The starting design was an antibody Fv set against a Roadblock/LC7 domain-containing protein from Thermogladius. All structures and outcomes here were computed, with each verdict coming from a prediction of the interface and none from an assay.

Target sequence: MEEAVLIVMDLNGRVMNFAADLNTPRELIESLSKLGYGAHKALSGLAAMVGLGGVGKIDFEVEGLHITVSQQAGRIIVVAHRALREVAGRGGAVAET

Starting design: VH: QVQLQESGPGLVQPSQSLSITCTVSGFSLTSNSVHWVRQSPGKGLEWLGVIYKSDWEAYNAAFISRLSISKDNSKSQVFFKMNSLQTNDTAIYFCVRGDAYTEALDYWGQGTLVTVSA VL: DVLMTQTPLSLPVSLGDQASISCRSSQTLVDSNGDIKLEWYLQKPGQSPKLLIYKASNRASGVPDRFSGSGSGTDFTLKISRVEAADLGVYYCFQQVQLFLTFGGGTKLEIK

Structure prediction before any mutation:
């Protein structure tokens, strides 16, 4: 089972739209938007500092969430999903913020 | 006692920008959110956006391209700026406190009328 | 966006009547904590809106007990057991379940 959150932000990090299940807390959307924007800004700044082009995609994991950040058509797009957390085998799934 | 008061220009020409300052007292902007709501004859109450105690902002999707909300916690002021006004933006604009626990809109400013006419 | 539909648009009453106002949402207003993120506001003529009910059924401070809110999921009702002149005005429901918050269209409570 996957939990998926999609966030679309403008280039200043303001959330323009999102898609998530109805149980997704507002605080998770806030945290993911901040994390995705922060990662995008930081890595784009580093790439520019060393003369590289823009950042295409950033993939990372935080607390069992697989997070992809990309820039498309003047928007920052964050996709987060959780594969079922595997703790001691089939103990169950935990969705966390 | 909790109070919010809007200060705005009253009259705005089409295509110009609107700036409103909300001055708050009786609570801290580090403890409560502040929302912006407008009221027009054709649409009733419309939620426009919020700035949370964490400085995070959220906006009505229809307004996000032309609206910004900011604040200065030390001055107890929340700032509302909306660009590219048209006549259908004529409304009473409110700043509104979100309760720290329930988030309900428990205290409303008196509102400021903004008229957009040529 | 969560759509909020209020019925009726206008509700004529006599003083002392019971009044009932409906609000329907396009999706559940129950959040991850089990809280129902539905609120009711009254705007009297010439005044700012005032909070009546939060979390679907809790009266705000100073609100008389003749106001009661109920409902679950997507269907909500505000009841006024004995309408007084001070109750006349426009009633709005409002949802805060996620990021984009919305008001209902309003129900005007007026004298028959």
């Amino acid at each position: 089972m996957e939990e998926a959150v999609l966030i679309v932000m403008d280039l200043n990090g303001r959330v323009m739209n999102f898609a998530a299940d109805l149980n997704t807390p507002r605080e998770l959307i806030e945290s993911l938007s901040k994390l995705g924007y922060g990662a995008h800004k930081a890595l784009s700044g580093l790439a520019a500092m060393v003369g590289l082009g823009g950042v295409g995609k950033i993939d990372f994991e935080v607390e069992g969430l697989h997070i992809t950040v990309s820039q498309q058509a003047g928007r920052i797009i964050v996709v987060a999903h959780r594969a079922l957390r595997e703790v001691a085998g089939r103990g169950g799934a935990v969705a966390e913020t | 006692q909790v109070q919010l008061q809007e200060s705005g220009p009253g009259l705005v020409q089409p295509s110009q920008s609107l700036s409103i300052t909300c001055t708050v007292s009786g609570f801290s902007l580090t403890s409560n959110s502040v929302h912006w709501v407008r009221q027009s004859p054709g649409k009733g109450l419309e939620w426009l956006g919020v700035i949370y105690k964490s400085d995070w902002e959220a906006y009505n999707a229809a307004f996000i391209s032309r609206l910004s909300i900011s604040k200065d916690n030390s001055k107890s002021q929340v700032f509302f700026k909306m660009n590219s006004l048209q006549t259908n933006d004529t409304a009473i604009y409110f700043c509104v406190r979100g309760d720290a626990y329930t988030e309900a809109l428990d205290y409303w400013g008196q509102g400021t009328l903004v008229t957009v006419s040529a | 966006d969560v759509l909020m539909t209020q019925t009726p648009l206008s509700l004529p009453v006599s003083l002392g009547d019971q009044a009932s106002i409906s609000c329907r949402s396009s999706q559940t207003l129950v959040d991850s904590n089990g809280d129902i993120k539905l609120e009711w506001y009254l705007q009297k003529p010439g005044q700012s809106p005032k909070l009546l009910i939060y979390k679907a059924s809790n009266r705000a401070s100073g609100v008389p007990d003749r106001f009661s809110g109920s409902g679950s999921g997507t269907d909500f009702t505000l009841k006024i057991s004995r309408v007084e002149a001070a109750d006349l005005g426009v009633y709005y429901c409002f949802q805060q379940v996620q990021l984009f918050l919305t008001f209902g269209g309003g129900t005007k409570l007026e004298i028959k």

Residues are numbered sequentially along each chain, not by an antibody scheme. The heavy chain met a target helix, with Tyr52 and Glu103 at the target's Arg26, Ser54 at its Glu30, and Trp56 lying along the helix. Heavy-chain Tyr59, Ile64 and Leu67 gathered around target Arg14. Light-chain Gln98, Leu99 and Phe100, in CDR-L3, covered target Phe18 and its surroundings, while CDR-L1 rested on the loop bearing target Leu22 and Pro25. Each step was made from the best design so far, the incumbent, and compared with it.

## Step 1: heavy-chain Y52W

Heavy-chain Y52W was predicted to enhance affinity and was kept. This CDR-H2 residue lay against target Arg26 both as tyrosine and as tryptophan. The larger indole may have offered the arginine a better face for stacking and cation–π attraction.

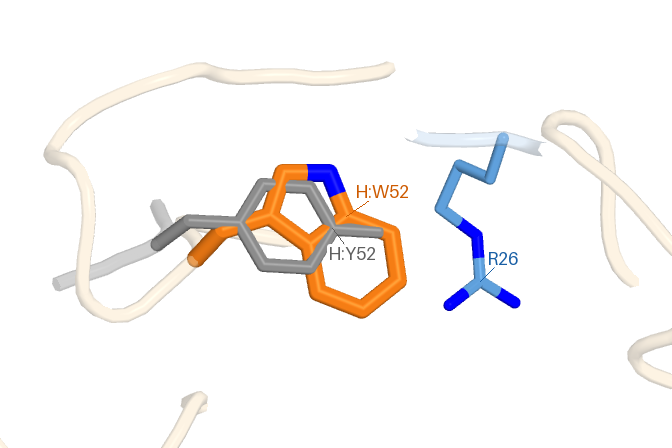
Heavy-chain Y52W beside target Arg26, with the old side chain in gray, the new one in orange and the target in blue. Only one of the repeated predictions is pictured each time, with dashes for its possible hydrogen bonds; the text counts only contacts that most of the models share.

## Step 2: heavy-chain Y59R, light-chain F100T

Carrying heavy-chain Y59R and light-chain F100T, the modelled complex appeared far less stable than the incumbent, and both were dropped. Tyr59 had rested on target Arg14, and Phe100 on target Asn17 and Phe18. The variant could not be placed reliably. Repulsion between arginines and the loss of aromatic packing were both plausible causes.

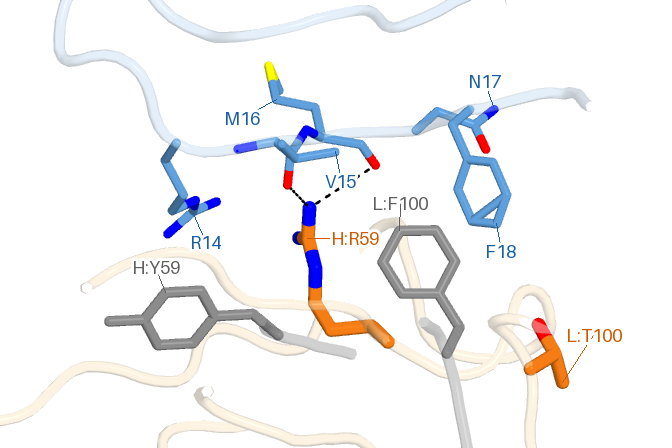
Heavy-chain Y59R and light-chain F100T with target Arg14 through Phe18.

## Step 3: light-chain V30L and L99H

With light-chain V30L and L99H, predicted affinity decreased sharply, so the incumbent stayed. Val30 had only grazed target Leu22, whereas Leu99 had nestled against target Val15 and Phe18. No dependable pose emerged. A polar imidazole probably suited that greasy patch poorly, although the two mutations were not separated.

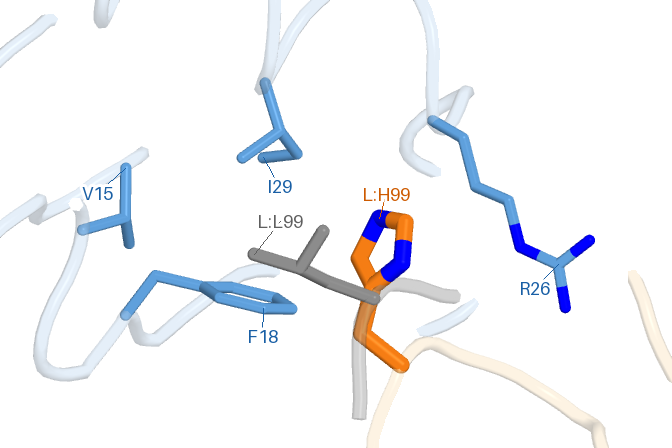
Light-chain L99H with target Val15, Phe18, Arg26 and Ile29.

## Step 4: light-chain L99N

Once given light-chain L99N, the binder was expected to hold the target far more loosely, and the mutation was discarded. Leucine's contacts with target Val15 and Phe18 gave way to an uncertain pose. Asparagine is close to leucine in shape but polar, which suggested that this site needed a hydrophobic side chain.

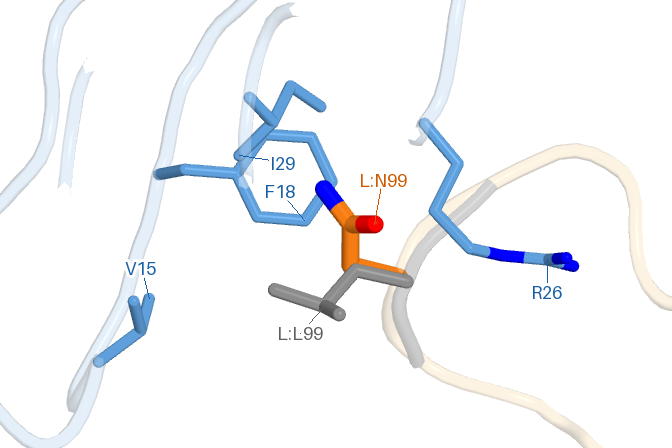
Light-chain L99N, laid onto the earlier design's pose, with target Val15, Phe18, Arg26 and Ile29.

## Step 5: heavy-chain S54T, light-chain L99I

Put simply, heavy-chain S54T with light-chain L99I was predicted to make the binder stick more tightly, and both were carried forward. Thr54 preserved serine's hydrogen bond to target Glu30. Ile99 stayed on target Val15 and Phe18 and also reached Arg26. Each mutation retained the old chemistry while adding a β-branch that may have refined the fit, but neither could be credited alone.

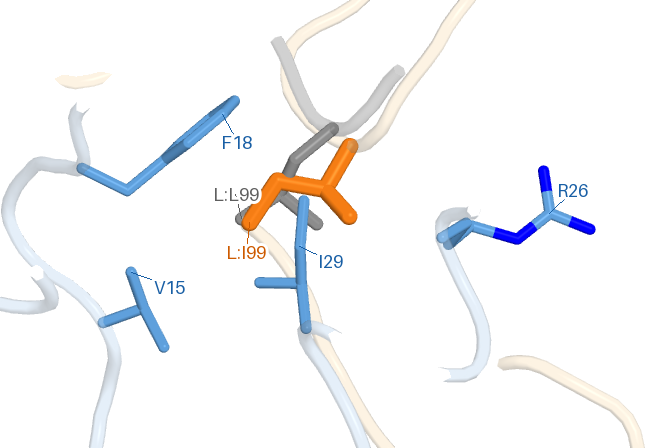
Light-chain L99I with target Val15, Phe18, Arg26 and Ile29.

## Step 6: light-chain K37R

The prediction placed light-chain K37R about level with the incumbent, and Lys37 stayed. Neither side chain at this CDR-L1 position made lasting contact with the target, so exchanging one positive residue for another presumably changed little.

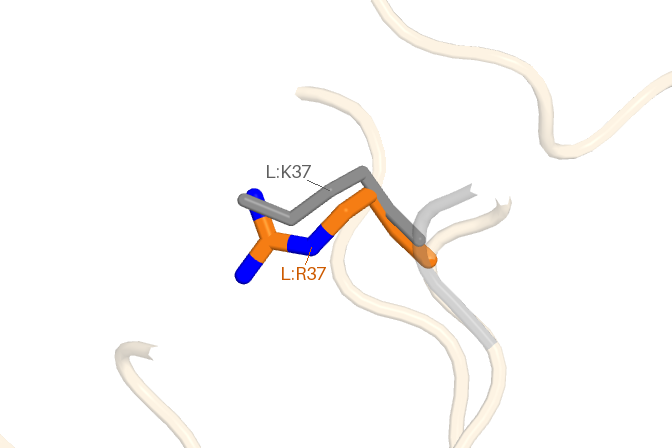
Light-chain K37R, with no target residue near enough to draw.

## Step 7: heavy-chain A58N

Heavy-chain A58N was computed to be an affinity-enhancing mutation and joined the incumbent. Ala58, in CDR-H2, had made no consistent contact, and Asn58 only brushed target Val15. Nearby, heavy-chain Thr54 gained a backbone hydrogen bond to target Lys34, so the benefit may have come indirectly, through how the loop sat.

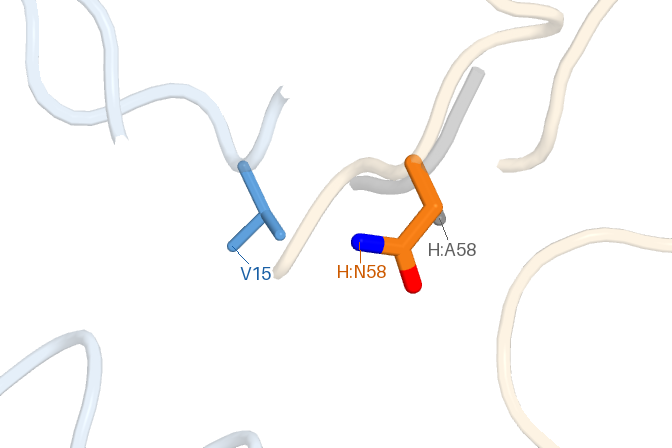
Heavy-chain A58N with target Val15.

## Step 8: heavy-chain W52Y, light-chain I99L

With the reversions heavy-chain W52Y and light-chain I99L, the modelled complex appeared less stable, so Trp52 and Ile99 remained. Tyr52 still met target Arg26, and Leu99 kept all of isoleucine's partners while adding target Ile29.

The losses lay elsewhere. Heavy-chain Thr54 gave up its bond to target Lys34, heavy-chain Trp56 left target Ile29, and light-chain Phe100 left target Val15. Heavy-chain Glu103 also came close to the like-charged target Glu27. Together, the reversions seemed to have shifted the wider interface.

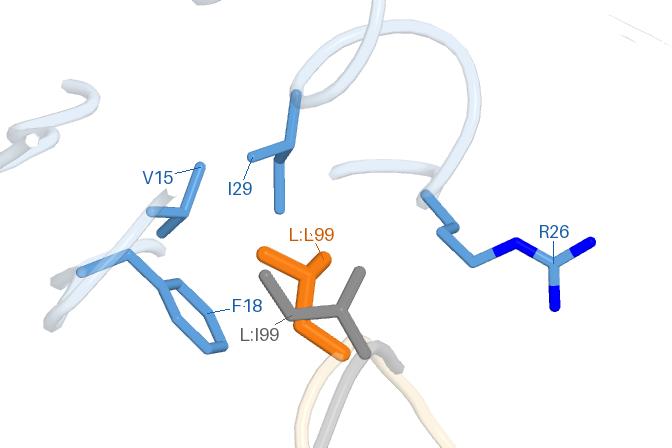
Light-chain I99L with target Val15, Phe18, Arg26 and Ile29.

## Step 9: light-chain V30M and Q98K

With light-chain V30M and Q98K, predicted affinity increased, and the variant became the incumbent. Met30, like valine, only skimmed target Leu22. Gln98 had hydrogen-bonded to the backbone of target Asp21 and Thr24 and, through its own backbone, to Arg26. Lys98 instead bonded to the backbone of Leu22 and Thr24, while keeping the contact with target Phe18. Lysine's long stem and charged tip may have suited a ring flanked by loop carbonyls, though Met30 could also have contributed.

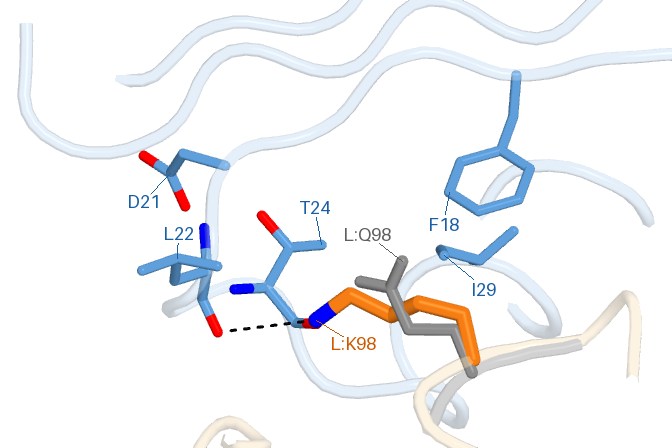
Light-chain Q98K with target Phe18, Asp21, Leu22, Thr24 and Ile29.

## Step 10: light-chain K37R

Tried on the updated incumbent, light-chain K37R again came out roughly level in the prediction and was not kept. As before, neither lysine nor arginine engaged the target consistently.

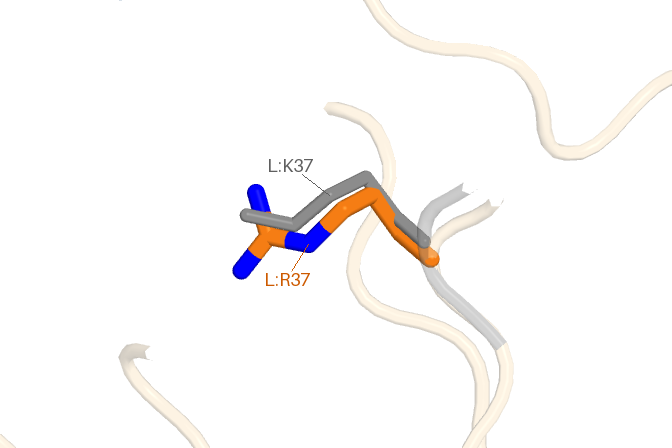
Light-chain K37R, with no target residue within drawing range.

## Step 11: light-chain F100Y

Light-chain F100Y was predicted to reduce affinity greatly and was rejected. Phe100 had by then spread across target Val15, Met16, Asn17 and Phe18. Tyr100 packed against only Asn17 and Phe18, and hydrogen-bonded to the backbone of Val15, Met16 and Asn17. Those bonds apparently did not repay the lost packing or the cost of taking a hydroxyl out of water.

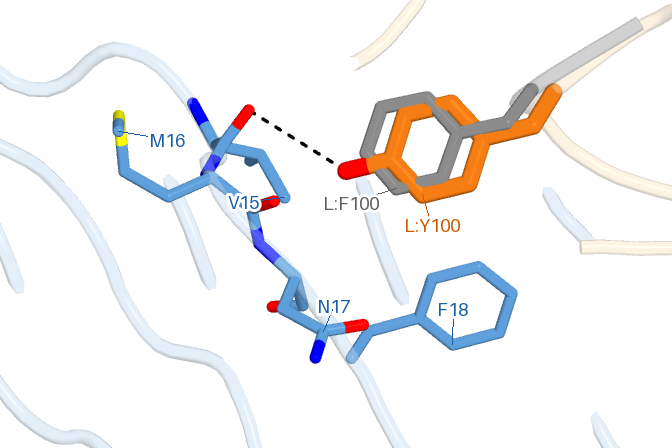
Light-chain F100Y with target Val15, Met16, Asn17 and Phe18.

## Step 12: heavy-chain E103N

Carrying heavy-chain E103N, the computed complex looked far less stable, and the incumbent stood. Glu103, in CDR-H3, had formed a salt bridge with target Arg26, whereas the variant had no trustworthy pose. Asparagine is shorter and neutral, so loss of the charge pair was the likely cause.

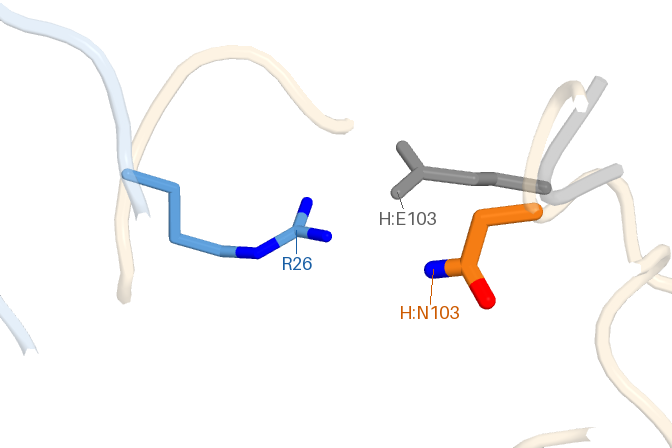
Heavy-chain E103N, laid onto the earlier design's pose, with target Arg26.

## Step 13: light-chain T28V and F100L

With light-chain T28V and F100L, expected affinity decreased, and neither was retained. Val28 leaned on target Leu22 as threonine had. Leu100 touched only target Phe18, giving up Val15, Met16 and Asn17. Leucine may have been too small to replace the flat ring, although an effect of T28V could not be excluded.

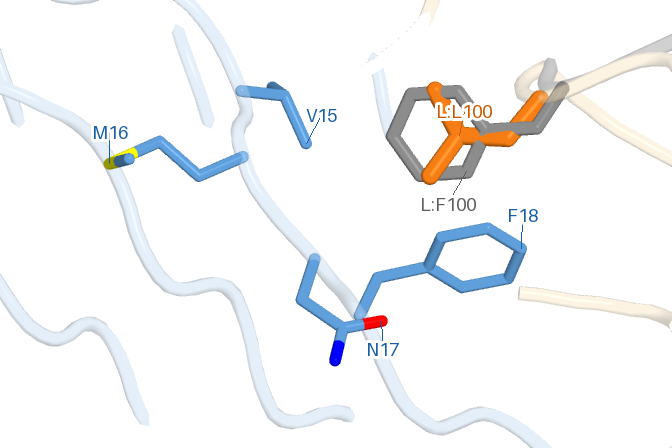
Light-chain F100L with target Val15, Met16, Asn17 and Phe18.

## Step 14: light-chain L101F

Once given light-chain L101F, the binder was predicted to hold the target more tightly, and the mutation was adopted. Neither residue made persistent contact with the target, so the contacts did not explain the gain. Better internal support for CDR-L3 was one possibility.

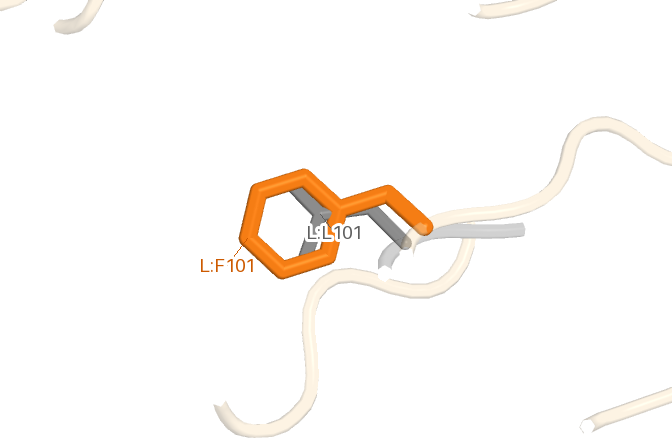
Light-chain L101F, with no target residue close enough to show.

## Step 15: heavy-chain Y59V, light-chain F100H

In short, heavy-chain Y59V with light-chain F100H was expected to make the binder stick far less tightly, and both were dropped. Tyr59 had lain against target Arg14 and Phe100 across target Val15 to Phe18, but the variant's placement was unresolved. Valine removed one ring and histidine made the other smaller and more polar. Either change, or both, could have been responsible.

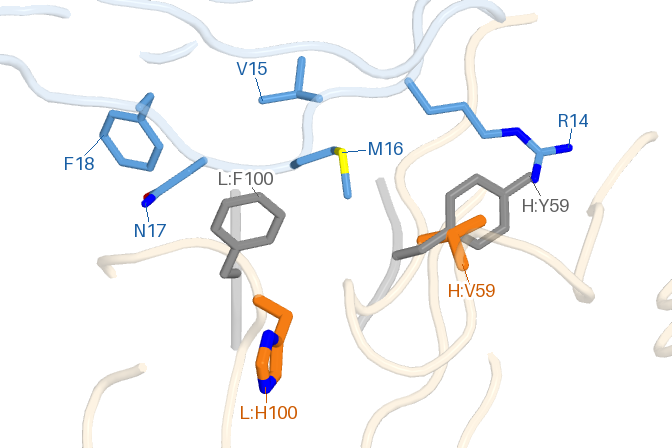
Heavy-chain Y59V and light-chain F100H, laid onto the earlier design's pose, with target Arg14 through Phe18.

## Step 16: light-chain K98H

The prediction placed light-chain K98H below the incumbent, so Lys98 stayed. His98 kept the contact with target Phe18 and the bond to the Thr24 backbone, and added packing against Leu22 and Ile29. It lost the bond to the Leu22 backbone, however. Lysine's reach and positive charge may have mattered more than the extra packing.

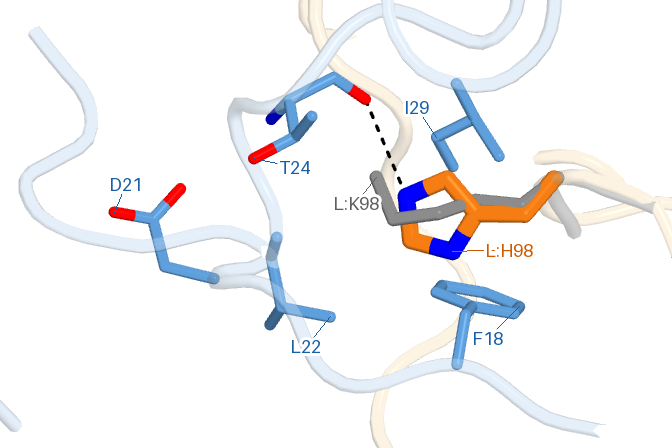
Light-chain K98H with target Phe18, Asp21, Leu22, Thr24 and Ile29.

## Step 17: heavy-chain E103W

Heavy-chain E103W was computed to be strongly affinity-reducing and was set aside. Where glutamate had paired with target Arg26, tryptophan yielded no credible pose. A small neutral residue and a large aromatic one had now fared alike, pointing to a need for the negative charge.

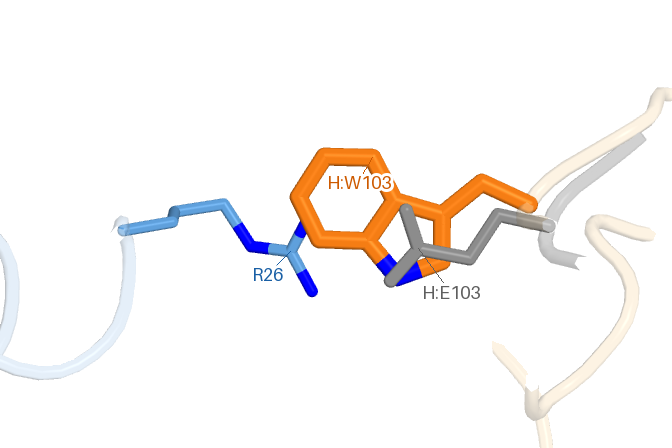
Heavy-chain E103W, laid onto the earlier design's pose, with target Arg26.

## Step 18: heavy-chain Y59W

Carrying heavy-chain Y59W, the modelled complex appeared far less stable, and Tyr59 was retained. Tyrosine had packed against target Arg14, but the variant could not be positioned with confidence. Aromatic character alone seemed insufficient here, perhaps because the indole was too bulky.

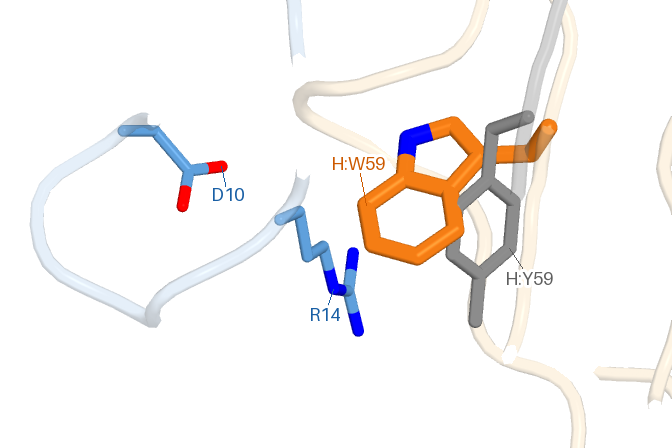
Heavy-chain Y59W, laid onto the earlier design's pose, with target Asp10 and Arg14.

## The resulting design

The best design overall: VH: QVQLQESGPGLVQPSQSLSITCTVSGFSLTSNSVHWVRQSPGKGLEWLGVIWKTDWENYNAAFISRLSISKDNSKSQVFFKMNSLQTNDTAIYFCVRGDAYTEALDYWGQGTLVTVSA VL: DVLMTQTPLSLPVSLGDQASISCRSSQTLMDSNGDIKLEWYLQKPGQSPKLLIYKASNRASGVPDRFSGSGSGTDFTLKISRVEAADLGVYYCFQQVKIFFTFGGGTKLEIK

It carried heavy-chain Y52W, S54T and A58N, and light-chain V30M, Q98K, L99I and L101F. It was predicted to bind far better than the starting design, with a confidently modelled interface.

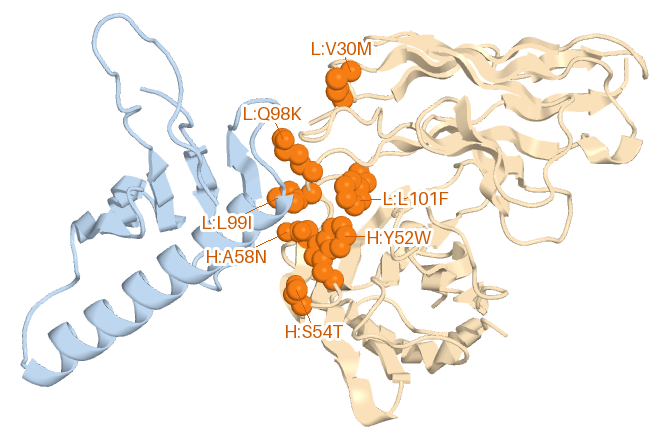
The whole final complex, with the target in pale blue, the binder in pale orange and the side chains that differ from the start as orange spheres.

## What the predictions favored

On the light chain, the predictions favored close packing of CDR-L3 around target Phe18. That meant phenylalanine at 100 to cover target Val15 to Phe18, an aliphatic residue at 99, and lysine at 98 to reach the backbone of target Leu22 and Thr24. Phenylalanine at 101 helped without a steady contact of its own.

On the heavy chain, they favored holding target Arg26 with tryptophan at 52 and glutamate at 103, along with a small hydroxyl residue at 54 for target Glu30, asparagine at 58, and tyrosine at 59 for target Arg14. Heavy-chain Trp56, Ile64 and Leu67 and light-chain Ser32 also carried the final interface but were never varied.

The predictions argued most strongly against polar residues at light-chain 99 or 100, even tyrosine at the latter, against removing the charge at heavy-chain 103, and against replacing heavy-chain Tyr59. New contacts alone were a poor guide, since several variants gained some and still fell behind.